# Tuning a nanobody against a cupin domain

An arginine on one strand of the target, a cupin domain-containing protein, presents its positive charge to the CDR3 loop of a nanobody. Every structure here is computed, and every effect on binding comes from calculation rather than experiment.

Target: MIKKQEELKVTVTEKAKGGEGVFVNEHVLVGDEFFGKGRLYAKCKLAPGHSVGNHTHTGEMEVCYFLSGEGTVECDGVETKVKAGDVNLVNPGENHAVINTGNEDLVYMALILYA

Starting nanobody: EVQLVESGGGLVQPGGSLRLSCAASGRTESLYEMAWFRQAPGQEREFVAGIEFEYGSLLYADSVRGRFTNSRDNSKNTLYLQMNSLRAEDTAVYYCAAGEDEDYFSSPGDDGVDYWGQGTLVTVSS

Computed backbone of the complex, before any changes:
């Protein structure tokens, strides 16, 4: 089957995980399409200054694969700049925040798999 | 065990407003999230709006953003959905949902729902 982009479900989260502004997800997979193996596969967008606040993944992992823009990932108080092509891998029990510290939309693919 | 009771459904004209309530009772301290889903005749149930309790994040389906506002009262046991600028396509049975699992707001599916209410009907027609 083919999913056309305009048919994808889109959600908007305000102050995601205690962050700033708006976090937009264009969902690639939803519901039973995960076969119980995960809960997120989406193209994510943060406008400049917007963020997903620091949070911990328990019993799951997350990959953020950055596609465009520039941003900052925070883990345990340590900030690391990220750009297109970079990957933030969050193992079970680890934390991160994702902040658009650039001047354009920060766009990335996010995948959450259960451990 | 948690029980969810919805109220506030009814008949409203296009462009009108309605406020839904969901009262949670029982072992509510175990909940990580609450949300609204809806199901129109002949359609699959779809996510409408949610709130997670640890951080206070508010999640909306794009189709309702700017028209619907999810909120939680001081007791943390009652979830409200303020629905403004209602349209015919908003006609559905609205279900309150709650989850005890931390993975609630990353996907708009119902996979993480542990408790469902019985639903309240909203009809938008002239």
């Amino acid at each position: 089957m083919i999913k056309k982009q305009e048919e994808l479900k889109v959600t908007v989260t305000e102050k995601a995980k205690g962050g700033e502004g708006v976090f937009v997800n264009e969902h690639v997979l939803v519901g039973d399409e995960f076969f119980g193996k995960g809960r997120l596969y989406a193209k994510c967008k943060l406008a400049p200054g917007h963020s997903v606040g620091n949070h911990t993944h328990t019993g799951e992992m997350e990959v953020c694969y950055f596609l465009s823009g520039e941003g900052t990932v925070e883990c345990d108080g340590v900030e690391t700049k990220v750009k297109a092509g970079d990957v933030n891998l969050v193992n079970p029990g680890e934390n991160h925040a994702v902040i658009n510290t650039g001047n354009e939309d920060l766009v990335y693919m996010a995948l959450i798999l259960y451990a | 065990e948690v029980q969810l009771v919805e109220s506030g459904g009814g008949l409203v004209q296009p462009g009108g407003s309605l406020r839904l309530s969901c009262a949670a009772s029982g072992r509510t301290e175990s909940l990580y999230e609450m949300a609204w889903f809806r199901q129109a005749p002949g359609q699959e149930r779809e996510f409408v709006a949610g709130i997670e309790f640890e951080y206070g994040s508010l999640l909306y389906a794009d189709s309702v953003r700017g028209r619907f506002t999810n909120s939680r009262d001081n007791s943390k046991n009652t979830l409200y959905l303020q629905m403004n600028s209602l349209r015919a396509e908003d006609t559905a049975v609205y279900y309150c949902a709650a989850g005890e699992d931390e993975d609630y707001f990353s996907s708009p599916g119902d996979d993480g729902v542990d408790y469902w209410g019985q639903g309240t009907l909203v009809t938008v027609s002239s």

Numbering runs sequentially along each chain, not by an antibody scheme, and mutations are always in the binder. Initially, binder L58, Y60 and D62 pair backbone to backbone with target E14, V12 and V10. Binder Y55 and S57 meet the loop around target K17, while binder D103 and S106 meet the arginine, R39. Each trial is compared with its parent, the best design so far.

## Trial 1: L59P+S106D+S107D

In the model, L59P+S106D+S107D looks like a far worse binder than the parent. The pose shifts, position 59 loses its packing against target T11 and T13, and position 106 loses its hydrogen bond to target R39. Proline may distort the paired strand, although its effect is not isolated.

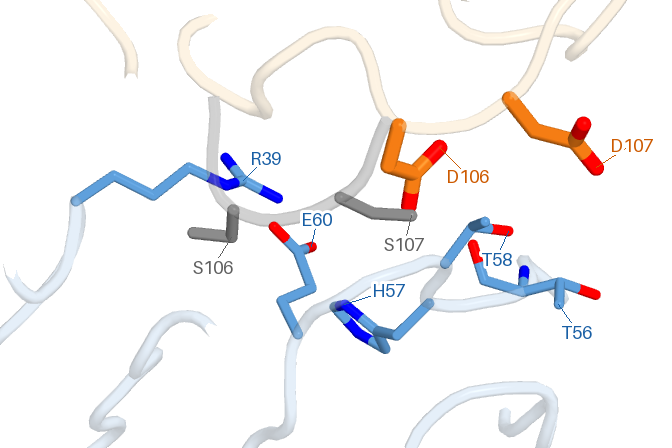
S106D+S107D near target R39 and E60, with the old binder overlaid on the new pose, old side chains gray, new ones orange and target residues blue. These views use one predicted model apiece and draw its polar contacts as dashes; the text follows the consensus of the predictions, so the two can differ.

## Trial 2: S57D+D103E+S106L

The predicted affinity of S57D+D103E+S106L seems about the same as the parent's. Binder D57 gains a salt bridge to target K17 but drops the hydrogen bond to K15, while binder positions 103 and 106 release target R39. Gains and losses may cancel, and the parent stays.

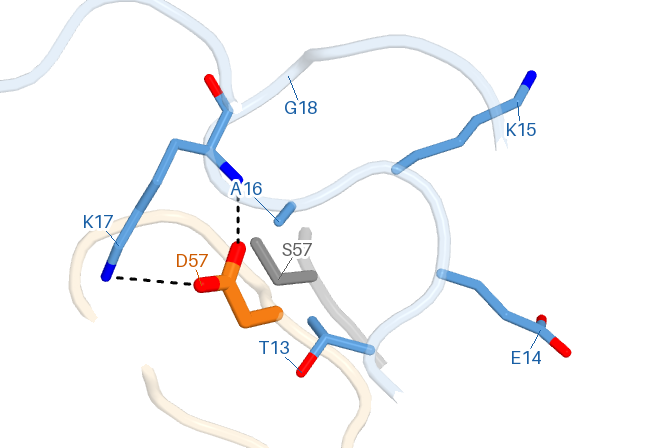
S57D beside target K15, A16 and K17.

## Trial 3: L58K+S106E

L58K+S106E modifies the binder, and its predicted affinity rises. Position 58 keeps its backbone bond to target E14. At 106, a hydrogen bond to target R39 gives way to salt bridges with both K17 and R39. Glutamate's reach and charge plausibly explain the gain, though the lysine may contribute. This variant becomes the parent.

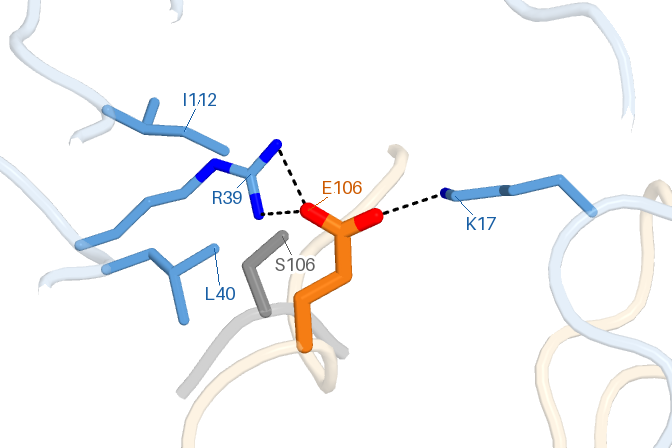
S106E with target K17, R39, L40 and I112.

## Trial 4: D101R+G109T

For D101R+G109T, the computed affinity improves. Threonine rests against target G31, which glycine only grazed, perhaps filling a gap. Position 101 makes no lasting contact before or after, but nearby binder D103 gains a salt bridge to target R39. Both mutations carry forward.

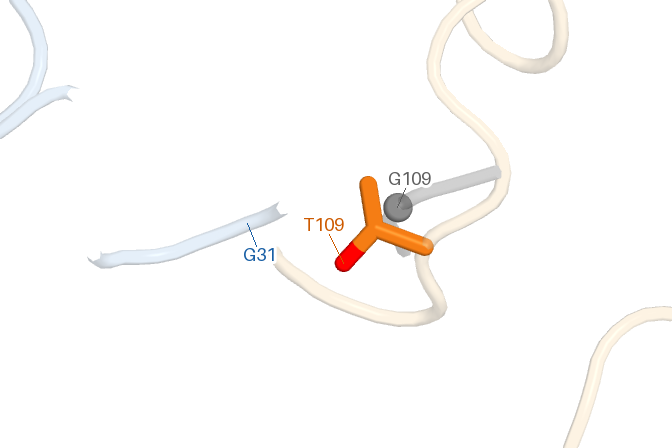
G109T beside target G31.

## Trial 5: Y32K+E100R+S107G

Modelling Y32K+E100R+S107G suggests poorer binding. In this parent, S107 lies against target R39 and hydrogen-bonds to its backbone, and glycine gives up both contacts. Binder positions 32 and 100 stay off the target, but both become more positive, so the cause is ambiguous.

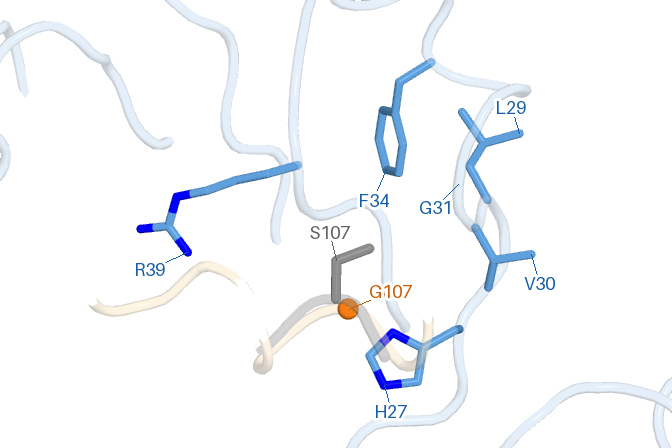
S107G near target H27, V30 and R39.

## Trial 6: Y55R+L59F

The model reports greatly impaired binding for Y55R+L59F. Arginine still touches target K17 and adds hydrogen bonds to the backbones of K17 and N54, while phenylalanine keeps leucine's contact with target T13. Placing a cation instead of an aromatic ring beside lysine may cost more than the new bonds return.

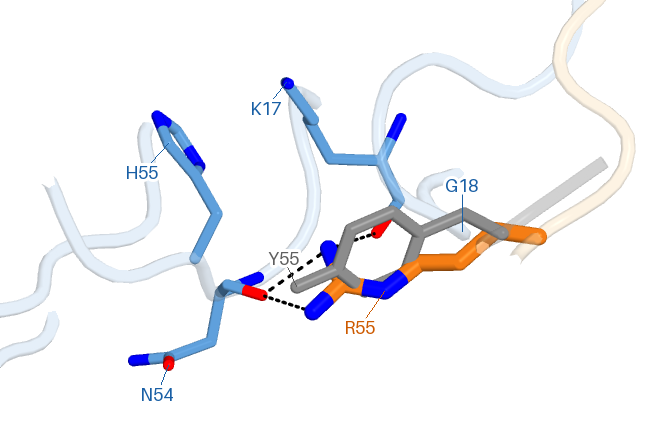
Y55R with target K17, G18, N54 and H55.

## Trial 7: Y55A+L59F+P108K

Y55A+L59F+P108K looks, computationally, like a far worse binder. No reliable pose emerges, so the new contacts are unknown. The replaced residues lay against target K17, T13, T11 and H27, and disturbing all that packing together may be too much.

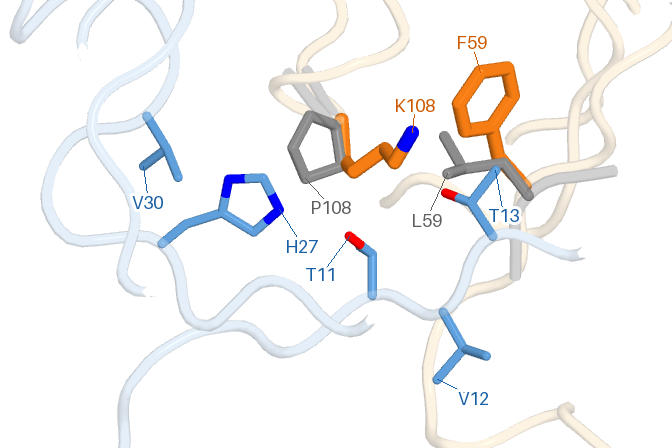
P108K and L59F with target T11, T13 and H27.

## Trial 8: R101D+E106Q+T109S

The modelled affinity of R101D+E106Q+T109S appears lower than the parent's. Neutral glutamine reduces the salt bridge with target R39 to a hydrogen bond, and serine, lacking threonine's methyl group, only brushes target G31. Either could matter, as could the reversion at 101, which remains out of contact.

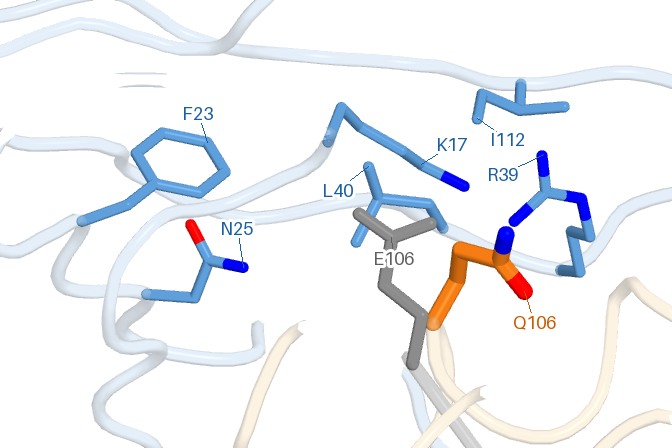
E106Q near target K17, R39 and L40.

## Trial 9: Y55F+S57V

With Y55F+S57V, predicted affinity falls sharply. The model cannot place this variant with confidence. Both mutations remove a hydroxyl, and valine's side chain cannot reproduce serine's hydrogen bonds to the backbone of target K15 and K17, which is one possible cause.

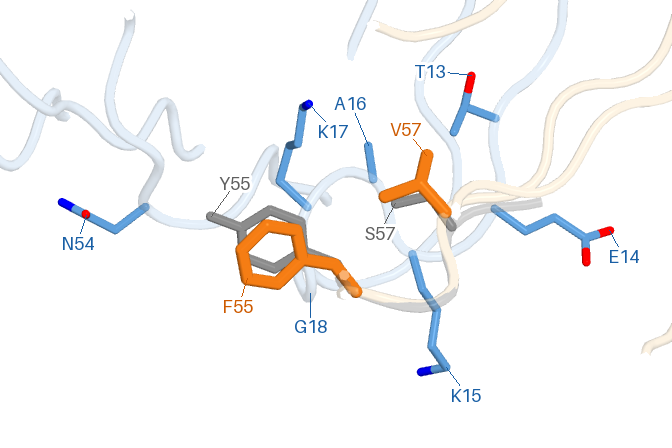
Y55F+S57V overlaid on the earlier design's pose, beside target K15, K17 and G18.

## Trial 10: D103E+D111Y

For D103E+D111Y, the expected affinity declines. The parent's D103 forms salt bridges with target K17 and R39, whereas glutamate loses both despite its identical charge, suggesting that length matters. Binder Y111 packs against target G31 and D32, replacing a hydrogen bond and removing a like-charge pairing with D32, but the variant still loses ground.

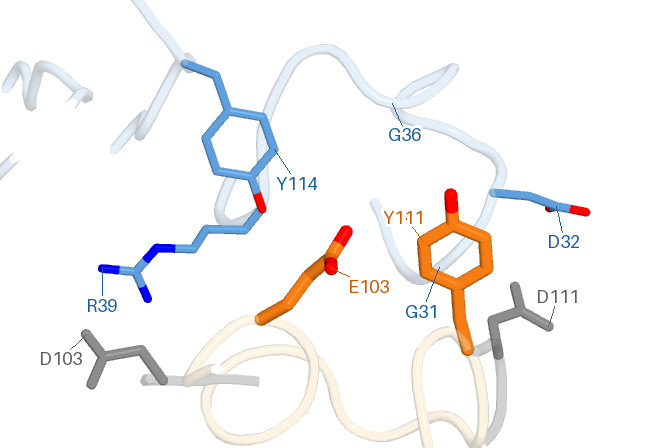
D103E+D111Y near target G31, D32 and R39, with the old binder overlaid on the new pose.

## Trial 11: S30I+S107G

Calculations on S30I+S107G suggest poorer binding. Glycine again gives up serine's contacts with target R39, while position 30 has no stable contact in either form. The lost hydrogen bond is a candidate cause, but an indirect effect of isoleucine cannot be excluded.

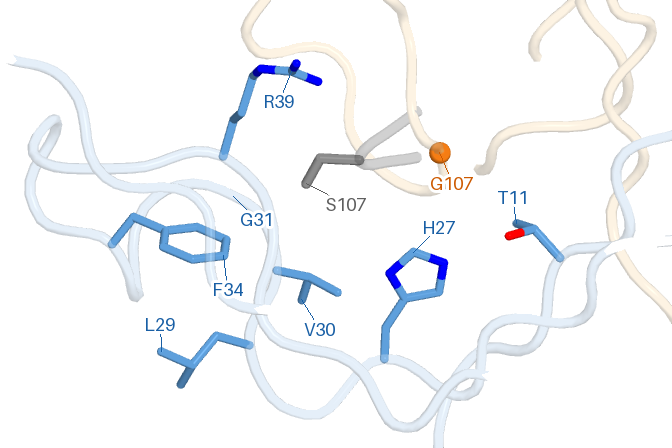
S107G with target H27, L29 and R39.

## Trial 12: E106N+P108L

The model's verdict on E106N+P108L is impaired binding. Leucine preserves proline's packing against target T11 and H27, but the short, neutral asparagine loses the salt bridge to target R39. Binder S107 also loses its bond to that arginine's backbone, so a looser hold on R39 is a reasonable explanation.

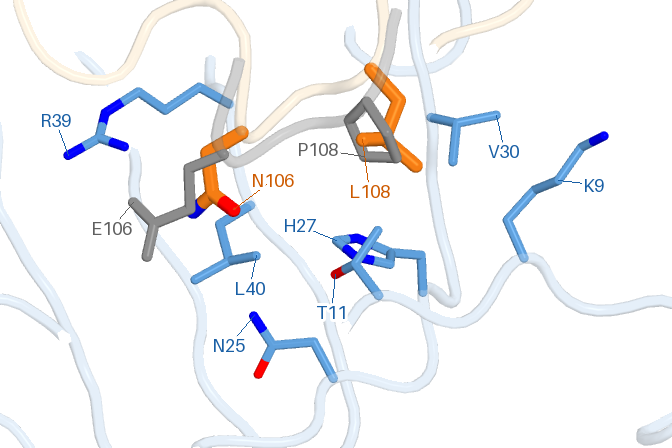
E106N+P108L near target T11, H27 and R39.

## Trial 13: Y55F+S57A

Y55F+S57A looks like a far worse binder in the prediction. Phenylalanine still lies against target K17, but alanine loses serine's hydrogen bonds to the target backbone at K15 and K17. This points toward the serine hydroxyl, without ruling out a role for tyrosine's.

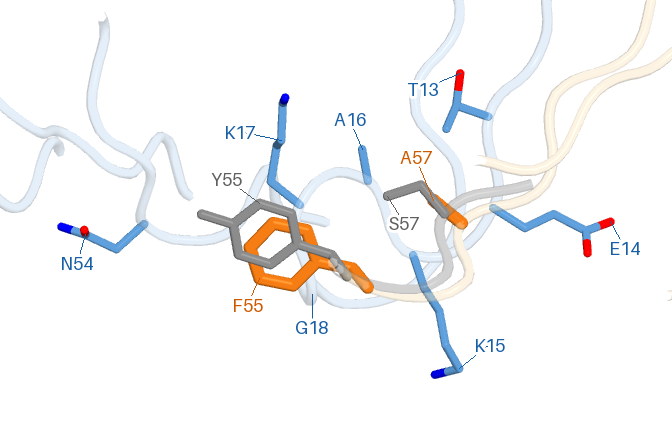
Y55F+S57A beside target K15, A16, K17 and G18.

## Trial 14: E106D+S107T+T109E

The computed affinity of E106D+S107T+T109E seems lower. Aspartate keeps the charge at 106 but loses the salt bridge to target R39, making a backbone hydrogen bond with target H27 instead; it may be too short. Binder T107 also lets go of R39, while E109 packs against target V30 and G31.

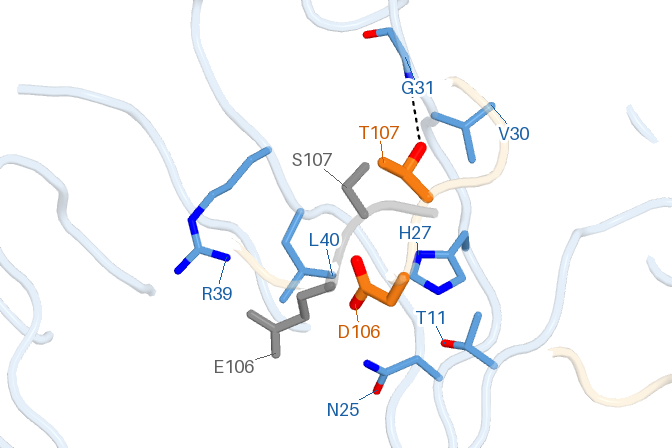
E106D+S107T with target H27, V30, G31 and R39.

## Trial 15: Y55T+S57T+L59M

Once Y55T+S57T+L59M is introduced, predicted affinity falls steeply. Packing against target K17 and T13 survives, as do position 57's hydrogen bonds, although binder Y60 no longer rests on target E14. The contacts do not readily explain so large a drop; the missing aromatic ring at 55 may matter.

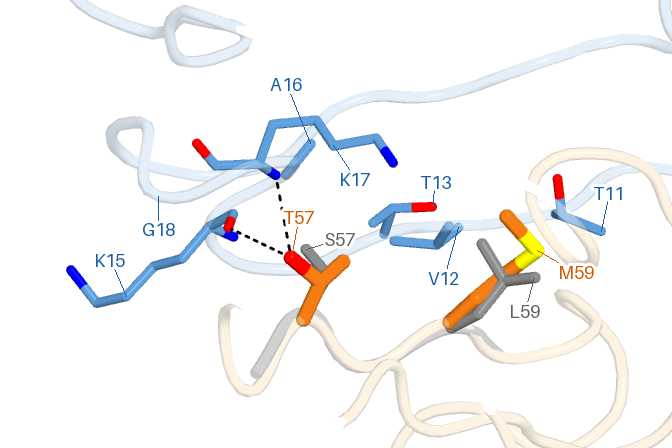
S57T+L59M near target T11, T13, K15 and K17.

## Trial 16: E54K+Y104A+S107G

For E54K+Y104A+S107G, the modelled affinity improves. Positions 54 and 104 have no persistent target contact before or after. Glycine loses the hydrogen bond to target R39, while binder P108 gains packing against target K9, and T109 against target V30. The loop may settle differently, but S107G also appears in two poorer variants, so its partners seem to matter in ways the contacts do not show. This variant becomes the parent.

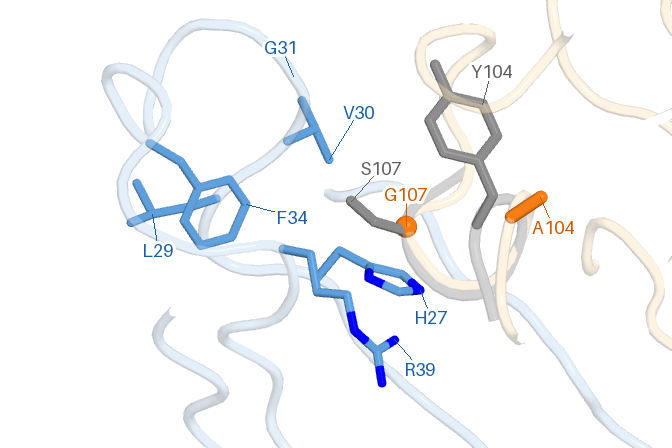
Y104A+S107G with target H27, V30 and R39.

## Trial 17: E106R+G107S+T109L

Evaluating E106R+G107S+T109L predicts much poorer binding. Arginine replaces the salt bridge at 106 with a positive charge close to target K17 and R39, making repulsion a likely cause. The restored serine touches the target only lightly, and leucine maintains the packing against target V30 and G31. The parent stays.

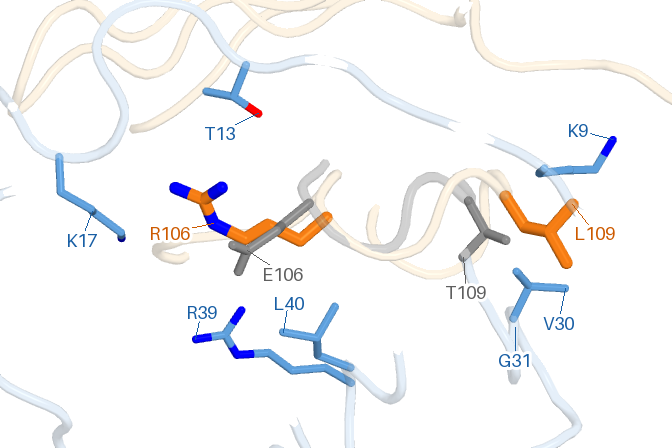
E106R+T109L near target K17, V30, G31 and R39.

## The resulting design

The best design comes from trial 16 and carries E54K+L58K+D101R+Y104A+S106E+S107G+G109T. It is predicted to bind far better than the start, with a confidently modelled interface.

Final sequence: EVQLVESGGGLVQPGGSLRLSCAASGRTESLYEMAWFRQAPGQEREFVAGIEFKYGSKLYADSVRGRFTNSRDNSKNTLYLQMNSLRAEDTAVYYCAAGEREDAFEGPTDDGVDYWGQGTLVTVSS

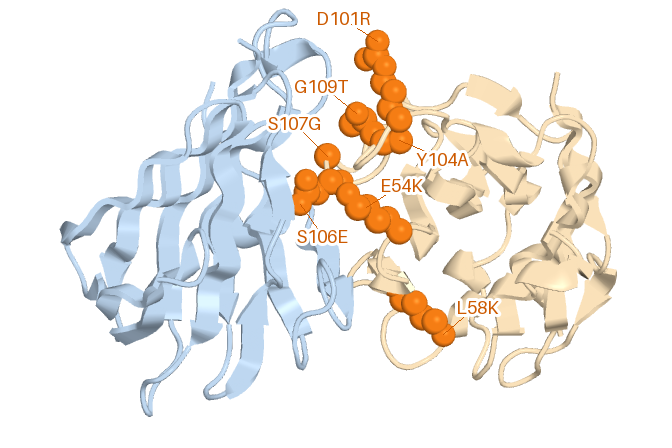
The final complex, with the target pale blue, the binder pale orange and side chains that differ from the start as orange spheres.

## What this target wants

The predictions favor acidic side chains of the right length facing target K17 and R39: aspartate at binder 103 and glutamate at 106. Every variant that replaces this glutamate fares worse, though always alongside other mutations. Nearby, they favor binder P108 against target K9, T11 and H27, and T109 against target V30 and G31. Glycine at 107 appears to depend on context.

The modelled interface also rests on backbone pairing through binder 58, 60 and 62, with L59 against target T13. At the target's K17 loop, the favored binder residues are an aromatic tyrosine at 55 and a small, hydrogen-bonding serine at 57. The predictions argue against proline in the paired strand, replacing Y55, nonpolar residues at 57 and positive charge at 106.